A tyrosine on a short helix, with a tryptophan one turn along, marks the binding site on our target, a DUF2384 domain-containing protein from a Chloroflexota bacterium. The binder is a helical minibinder of 84 residues. Nothing here is measured in a lab: the structures are predictions, and every effect is judged from the computed interface.

Target sequence: MTVASPYADEVRRVRALGIETGDIARATGAAMATVTSWIRSERRPSAGYRDRLMDLVAIVDRLATTMDEAYVPLWLNKPIPALGDERPLIAIRKGRYRDVSRLVAELENSSFA

Starting binder: SKDEEAVKELKALLDELLDAKDAAAVKETIAKLKAFLKKVAKSKPNSEKYEKVKKNALFQIFIYLTMSPDDRKEFAEKAKKLLQ

Computed backbone of the complex, before any changes:
Amino acid sequence: MTVASPYADEVRRVRALGIETGDIARATGAAMATVTSWIRSERRPSAGYRDRLMDLVAIVDRLATTMDEAYVPLWLNKPIPALGDERPLIAIRKGRYRDVSRLVAELENSSFA
Amino acid sequence: SKDEEAVKELKALLDELLDAKDAAAVKETIAKLKAFLKKVAKSKPNSEKYEKVKKNALFQIFIYLTMSPDDRKEFAEKAKKLLQ
Repeated sequence: MTVASPYADEVRRVRALGIETGDIARATGAAMATVTSWIRSERRPSAGYRDRLMDLVAIVDRLATTMDEAYVPLWLNKPIPALGDERPLIAIRKGRYRDVSRLVAELENSSFA
Repeated sequence: SKDEEAVKELKALLDELLDAKDAAAVKETIAKLKAFLKKVAKSKPNSEKYEKVKKNALFQIFIYLTMSPDDRKEFAEKAKKLLQ
């Protein structure tokens, strides 16, 4: 059964930046097949997955305006001391969006101009 | 041109950062980068090429200040490819 979903567009857009289906699965806590079903508009994410997906989308959008897009998938997967050596993808899964958002804000505000 | 000279110097300083071997070299090079960016800002360079190199330099400074040496190495390699 196919259900039209705005979340499919968000997942496709995030993937266009080089973020793999497995990265989305890690950030949301969903299985790979579940993420694939969102991409195909076959299912909509349940409330918990939806919150973490939208948190990921929000972070990705900010990163893409602040750093070269090629860095975005790499940064999301690297342990960061300010996050307790947690990867941003895993921090999002654990509900630590605010911690990740705060770190991104530091980058956004580190202008020399 | 002035923008081309700024891009050339900024790339040279960024390469120096990306190749730094110890914490003292990192600290010194970051200081050089910050001073250069402040100086050049007075002439307001605006070419697409300059803005790309500046954006990458600011990001690498952020990475070098916030990540371990091992984890930032992959970013350094990516920066070199992006700016070639």

Each step edits the baseline, the best design so far, which is initially the starting binder.

## Step 1: Two positions on helix 4

With K78R+L82V, predicted affinity is much lower. Binder Lys78 and Leu82 both lie against target Ala70 and Tyr71. Arginine shifts toward target Leu74, the shorter valine keeps target Asp68, and both retain Tyr71, but neither reaches Ala70. Uncovering that alanine may matter, though the two edits cannot be separated.

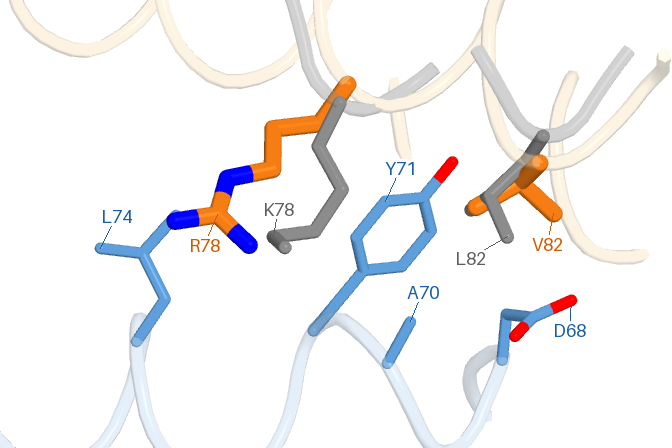
K78R+L82V beside target Asp68, Ala70, Tyr71 and Leu74, with old side chains gray, new ones orange and target residues blue. Throughout, dashed lines are the polar contacts of just the one model drawn; a bond that most other predictions lack is treated as absent in the text.

## Step 2: Positions 54 and 75

K54L+F75D is predicted to be very harmful, and the model cannot place the binder reliably. Binder Lys54 only grazes target Ala113, whereas binder Phe75 nestles among target Tyr71, Leu74, Trp75 and Lys78. Putting a carboxylate in these largely nonpolar surroundings is the likelier cause, although it is not tested alone.

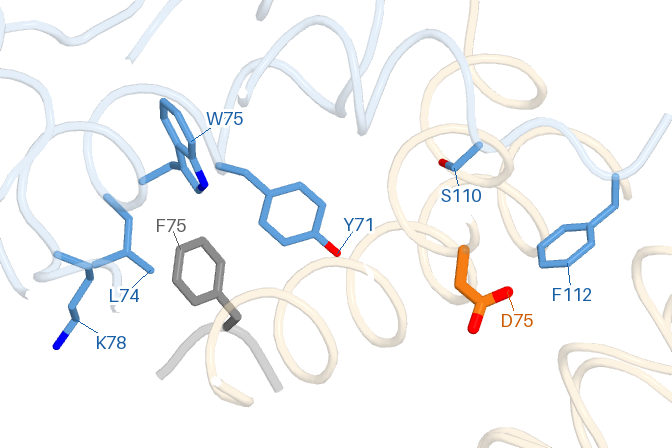
F75D, overlaid on the baseline pose, near target Tyr71, Leu74, Trp75 and Lys78.

## Step 3: Lysine to arginine

The K55R variant is predicted to bind far more weakly. On helix 3, binder Lys55 rests against target Thr66 and Met67; with arginine, no dependable complex emerges. The charge is conserved, so the shape of the side chain may matter here.

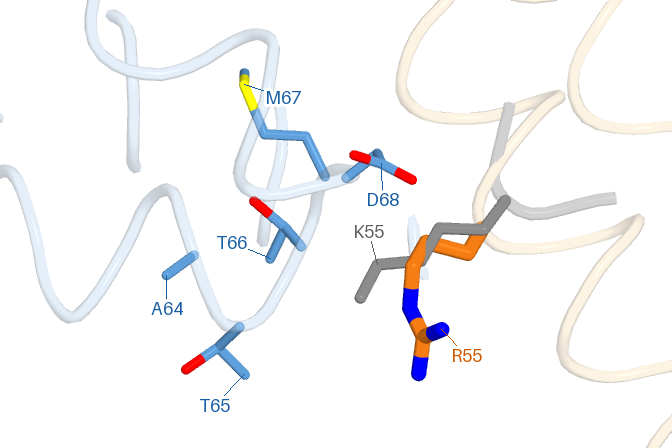
K55R alongside the target stretch from Ala64 to Asp68.

## Step 4: A ring in the loop

M67F lowers predicted affinity sharply. Binder Met67, in the loop between helices 3 and 4, touches target Lys78 and Ile80. Phenylalanine keeps both and adds target Trp75, but elsewhere the interface rearranges, losing packing on target Met67, Pro79 and Leu107 while gaining hydrogen bonds from binder Lys55. A rigid ring may fit less easily than flexible methionine.

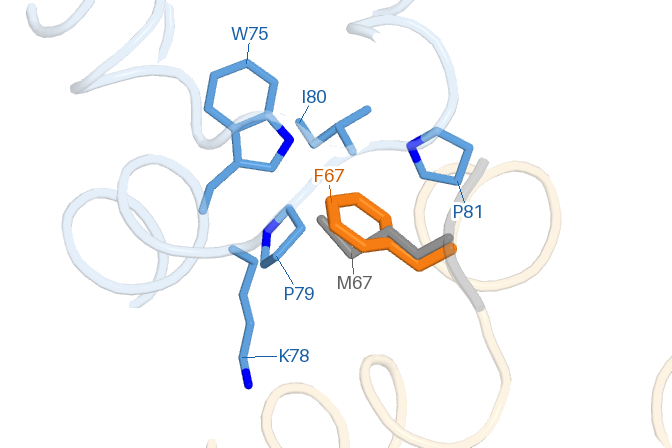
M67F with target Trp75, Lys78 and Ile80.

## Step 5: Leucine to valine

L58V is predicted to do considerable harm. Binder Leu58 on helix 3 contacts target Phe112, near the end of the chain. Valine meets target Leu107 and Ser111 instead, and binder Asn56 and Gln60 each lose a contact with target Tyr71. The shorter, branched side chain seems to change how the helix sits.

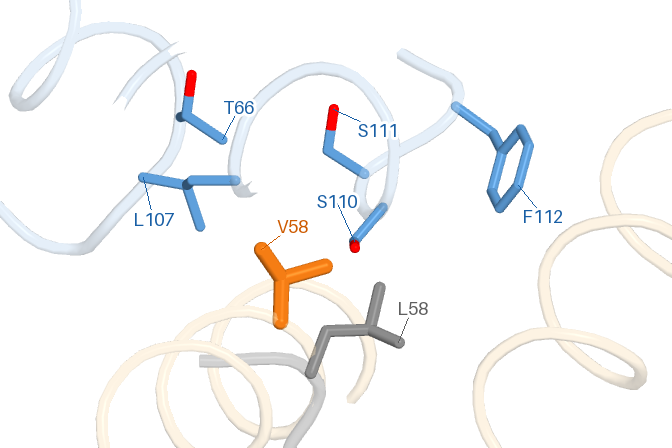
L58V near target Leu107, Ser111 and Phe112.

## Step 6: Position 62

Predicted affinity is far lower with F62L. Binder Phe62 covers Leu103, Glu106 and Leu107 on the target's last helix, and the leucine variant has no trustworthy placement. Leucine is also hydrophobic, which suggests that this patch needs the breadth of a phenyl ring.

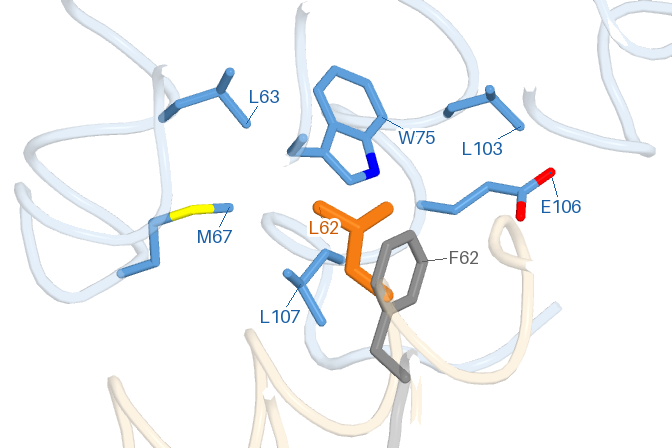
F62L facing target Leu103, Glu106 and Leu107.

## Step 7: Valine in the loop

The M67V design is predicted to bind more weakly. Valine still touches target Lys78 but falls short of target Ile80, which the binder's methionine reaches. Together with step 4, this suggests that the position benefits from both length and flexibility.

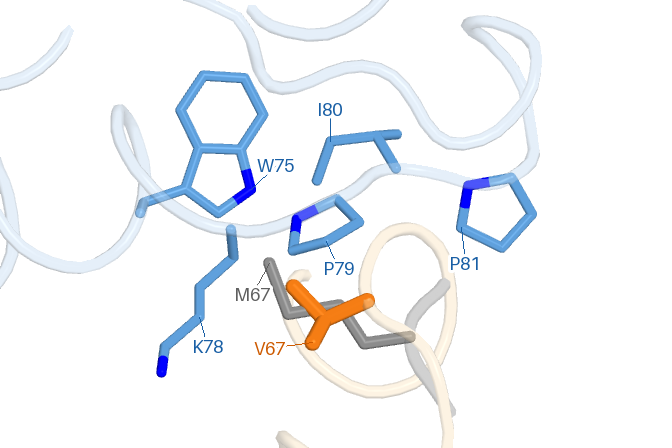
M67V beside target Lys78, Pro79 and Ile80.

## Step 8: Glutamate to tyrosine

E74Y brings a large drop in predicted affinity. Binder Glu74 on helix 4 leans on target Leu74 and forms a salt bridge with target Lys78. Tyrosine retains only a packing contact with the lysine, and a neutral ring probably cannot make up for the lost charge pair.

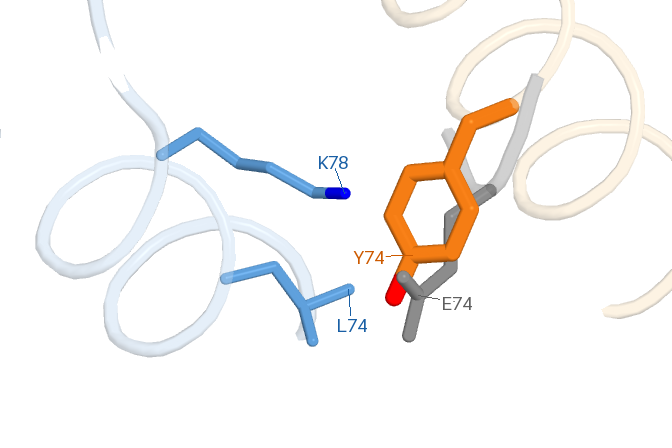
E74Y next to target Leu74 and Lys78.

## Step 9: Two phenylalanines

F59Y+F75Q is predicted to be strongly harmful. Binder Phe59 spans target Met67, Tyr71, Trp75 and Leu107, while tyrosine keeps only the first two. Glutamine at binder position 75 merely brushes target Leu74 and Lys78. Both edits add polarity and lose contact with target Trp75, so either could be responsible.

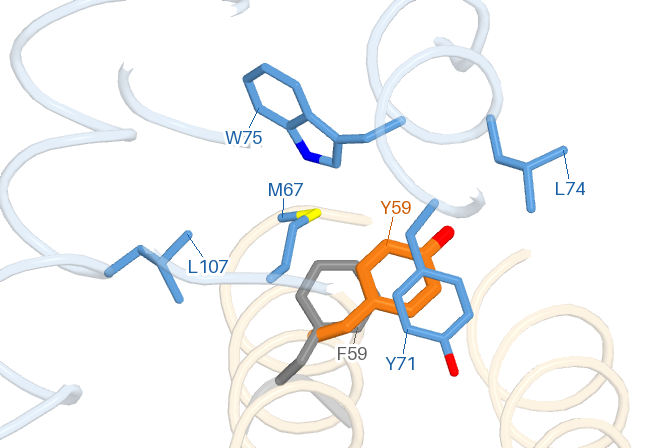
F59Y near target Met67, Tyr71, Trp75 and Leu107.

## Step 10: Positions 62 and 79

With F62H+A79Q, the binder is predicted to bind much more weakly, and its placement becomes uncertain. Histidine offers a smaller, more polar ring to target Leu103 and Leu107, and glutamine adds bulk where binder Ala79 skims target Tyr71. Step 6 makes the loss of Phe62 a plausible cause, without clearing A79Q.

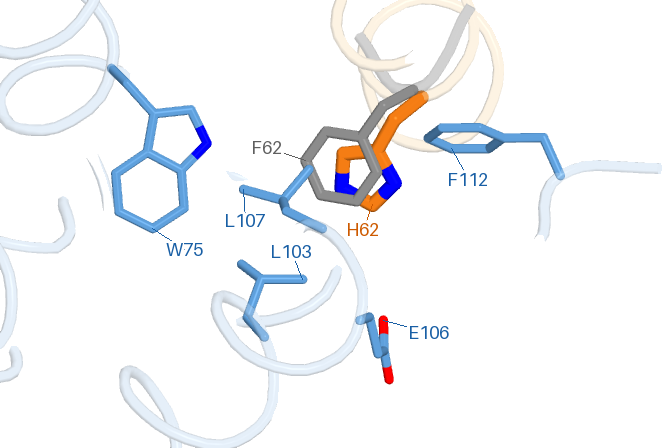
F62H opposite target Trp75, Leu103 and Leu107.

## Step 11: Isoleucine to leucine

For I61L, predicted affinity is much lower, and no reliable complex forms in the model. Binder Ile61 makes no persistent contact with the target, so the contacts do not explain this. It may support helix 3 from within the binder.

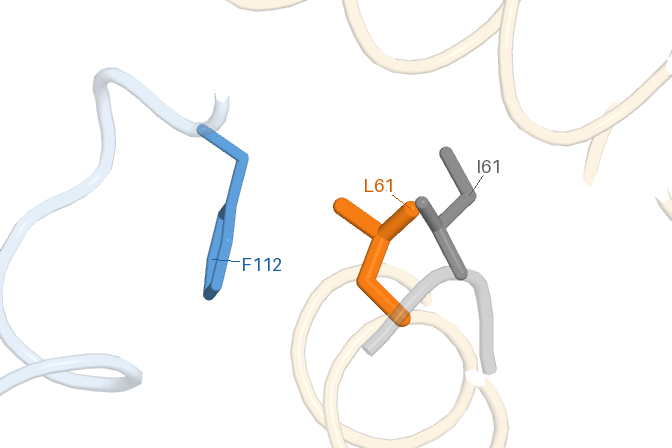
I61L with target Phe112.

## Step 12: A charge reversal

K55E+A79S is predicted to weaken binding greatly, leaving the binding geometry unresolved. Glutamate replaces the binder lysine beside target Thr66 and Met67, and serine adds a hydroxyl near target Tyr71. Repulsion from target Asp68 is conceivable, but arginine also fares poorly at position 55, so charge cannot be the whole explanation. The serine's share is unknown.

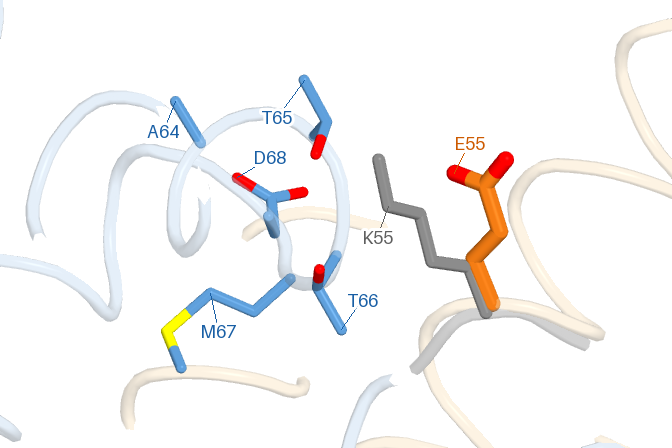
K55E, superimposed on the baseline pose, beside target Thr66, Met67 and Asp68.

## Step 13: Phenylalanine to glycine

With F59G, predicted affinity is higher, and this design becomes the baseline. Glycine gives up the ring's packing on target Met67, Tyr71, Trp75 and Leu107, only grazing the first two. In exchange, binder Lys54 hydrogen-bonds to the backbone of target Ser111, and binder Lys55 to the backbones of target Thr65 and Asp68. Removing the ring may let helix 3 settle closer. A side chain with many contacts can still be in the way.

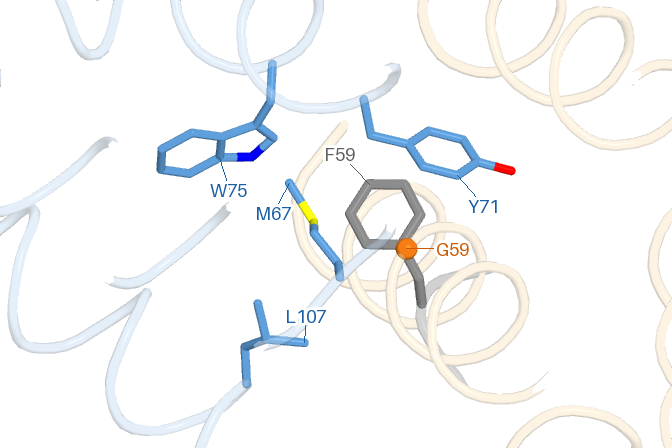
F59G amid target Met67, Tyr71, Trp75 and Leu107.

## Step 14: Threonine to valine

The T66V variant is predicted to bind far more weakly. In the new baseline, binder Thr66 at the end of helix 3 hydrogen-bonds to target Trp75 and touches target Ile80. Valine, nearly identical in shape, keeps the packing but loses the bond, which points to the hydroxyl as the valuable part.

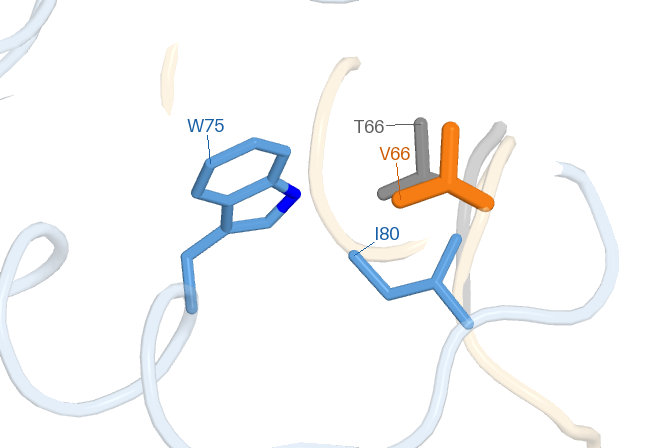
T66V with target Trp75 and Ile80.

## Step 15: Trimming helix 2

L37A is predicted to be harmful. Binder Leu37 rests on target Phe112, which alanine cannot reach. Binder Leu58 picks up that ring, but the hydrogen bonds to target Ser111 and Thr65 disappear. Leu37 may therefore help hold the whole arrangement in place.

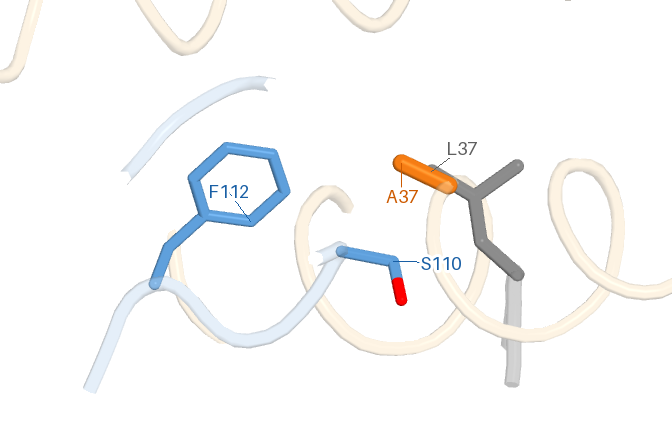
L37A near target Ser110 and Phe112.

## Step 16: Positions 56 and 60

N56H+Q60I is predicted to bind more tightly, and both edits join F59G in the baseline. Binder Asn56 packs against and hydrogen-bonds to target Tyr71; histidine does the same and adds both kinds of contact with target Asp68. Binder Gln60 hardly meets Tyr71, whereas isoleucine lies against its ring. Polar partners for the polar groups and a nonpolar one for the ring make chemical sense, though neither edit can be credited alone.

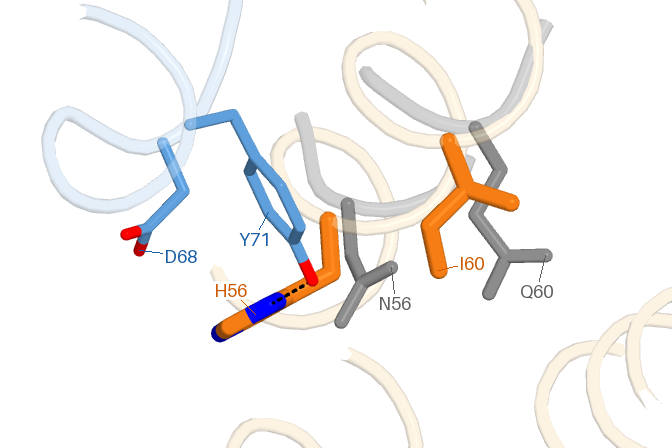
N56H+Q60I around target Asp68 and Tyr71.

## Step 17: Leucine to lysine

Predicted affinity is lower after L82K. Binder Leu82 covers target Ala70 and Tyr71, while lysine only brushes Ala70 and Asp68. The salt bridge from binder Asp71 to target Lys78 also goes. As in step 1, leucine's nonpolar reach seems useful, even with an acidic residue nearby.

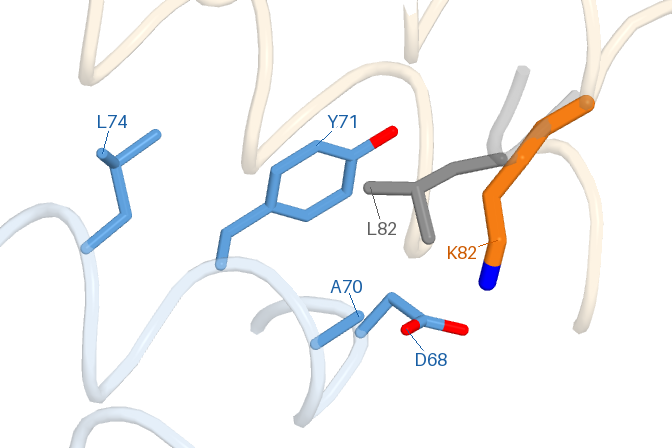
L82K beside target Asp68, Ala70 and Tyr71.

## Step 18: Two leucines

A41L+D71L is predicted to be harmless, with affinity about unchanged, so the baseline stays. At binder position 41, leucine turns a glancing contact with target Phe112 into packing. At binder position 71, it trades the salt bridge with target Lys78 for packing on Lys78 and Pro79. The effects may cancel, or both may be small.

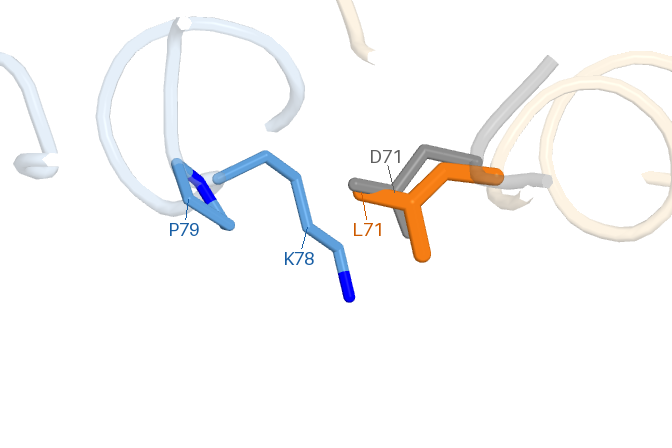
D71L next to target Lys78 and Pro79.

## What this target wants

The best design carries N56H+F59G+Q60I. It has a confidently modelled interface and is predicted to bind far more tightly than the starting binder.

Final binder: SKDEEAVKELKALLDELLDAKDAAAVKETIAKLKAFLKKVAKSKPNSEKYEKVKKHALGIIFIYLTMSPDDRKEFAEKAKKLLQ

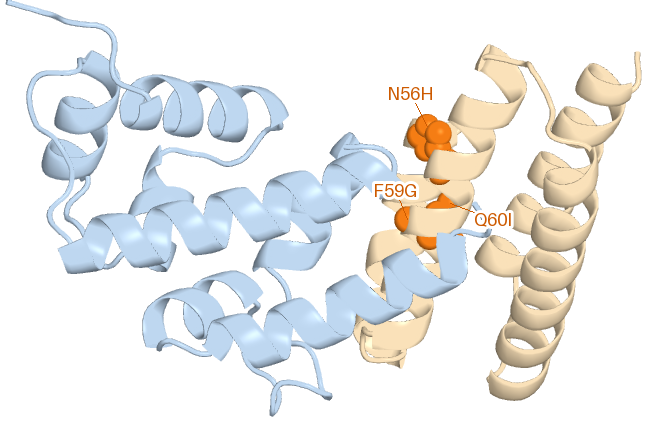
The final complex, with the target pale blue, the binder pale orange and side chains that differ from the start as orange spheres.

The predictions favor a hydrophobic center: binder Phe62 against target Trp75, Leu103 and Leu107, and binder Ile60, Ile63, Phe75 and Leu82 around target Tyr71. They prefer glycine to phenylalanine at binder position 59, apparently because it leaves room. At the margins, they favor binder Leu37 on target Phe112, leucine at position 58 and a flexible methionine at 67.

The favored polar contacts are specific: binder Lys55 to the target backbone, His56 to target Asp68 and Tyr71, Thr66 to target Trp75, and Glu74 to target Lys78. Binder Asp71 appears more negotiable.

The predictions discourage polar replacements at binder positions 62, 75 and 82, though the evidence at 62 and 75 comes from paired edits. They also warn against assuming that a conservative edit is safe, since K55R, L58V, I61L, F62L and T66V each carry a large predicted cost.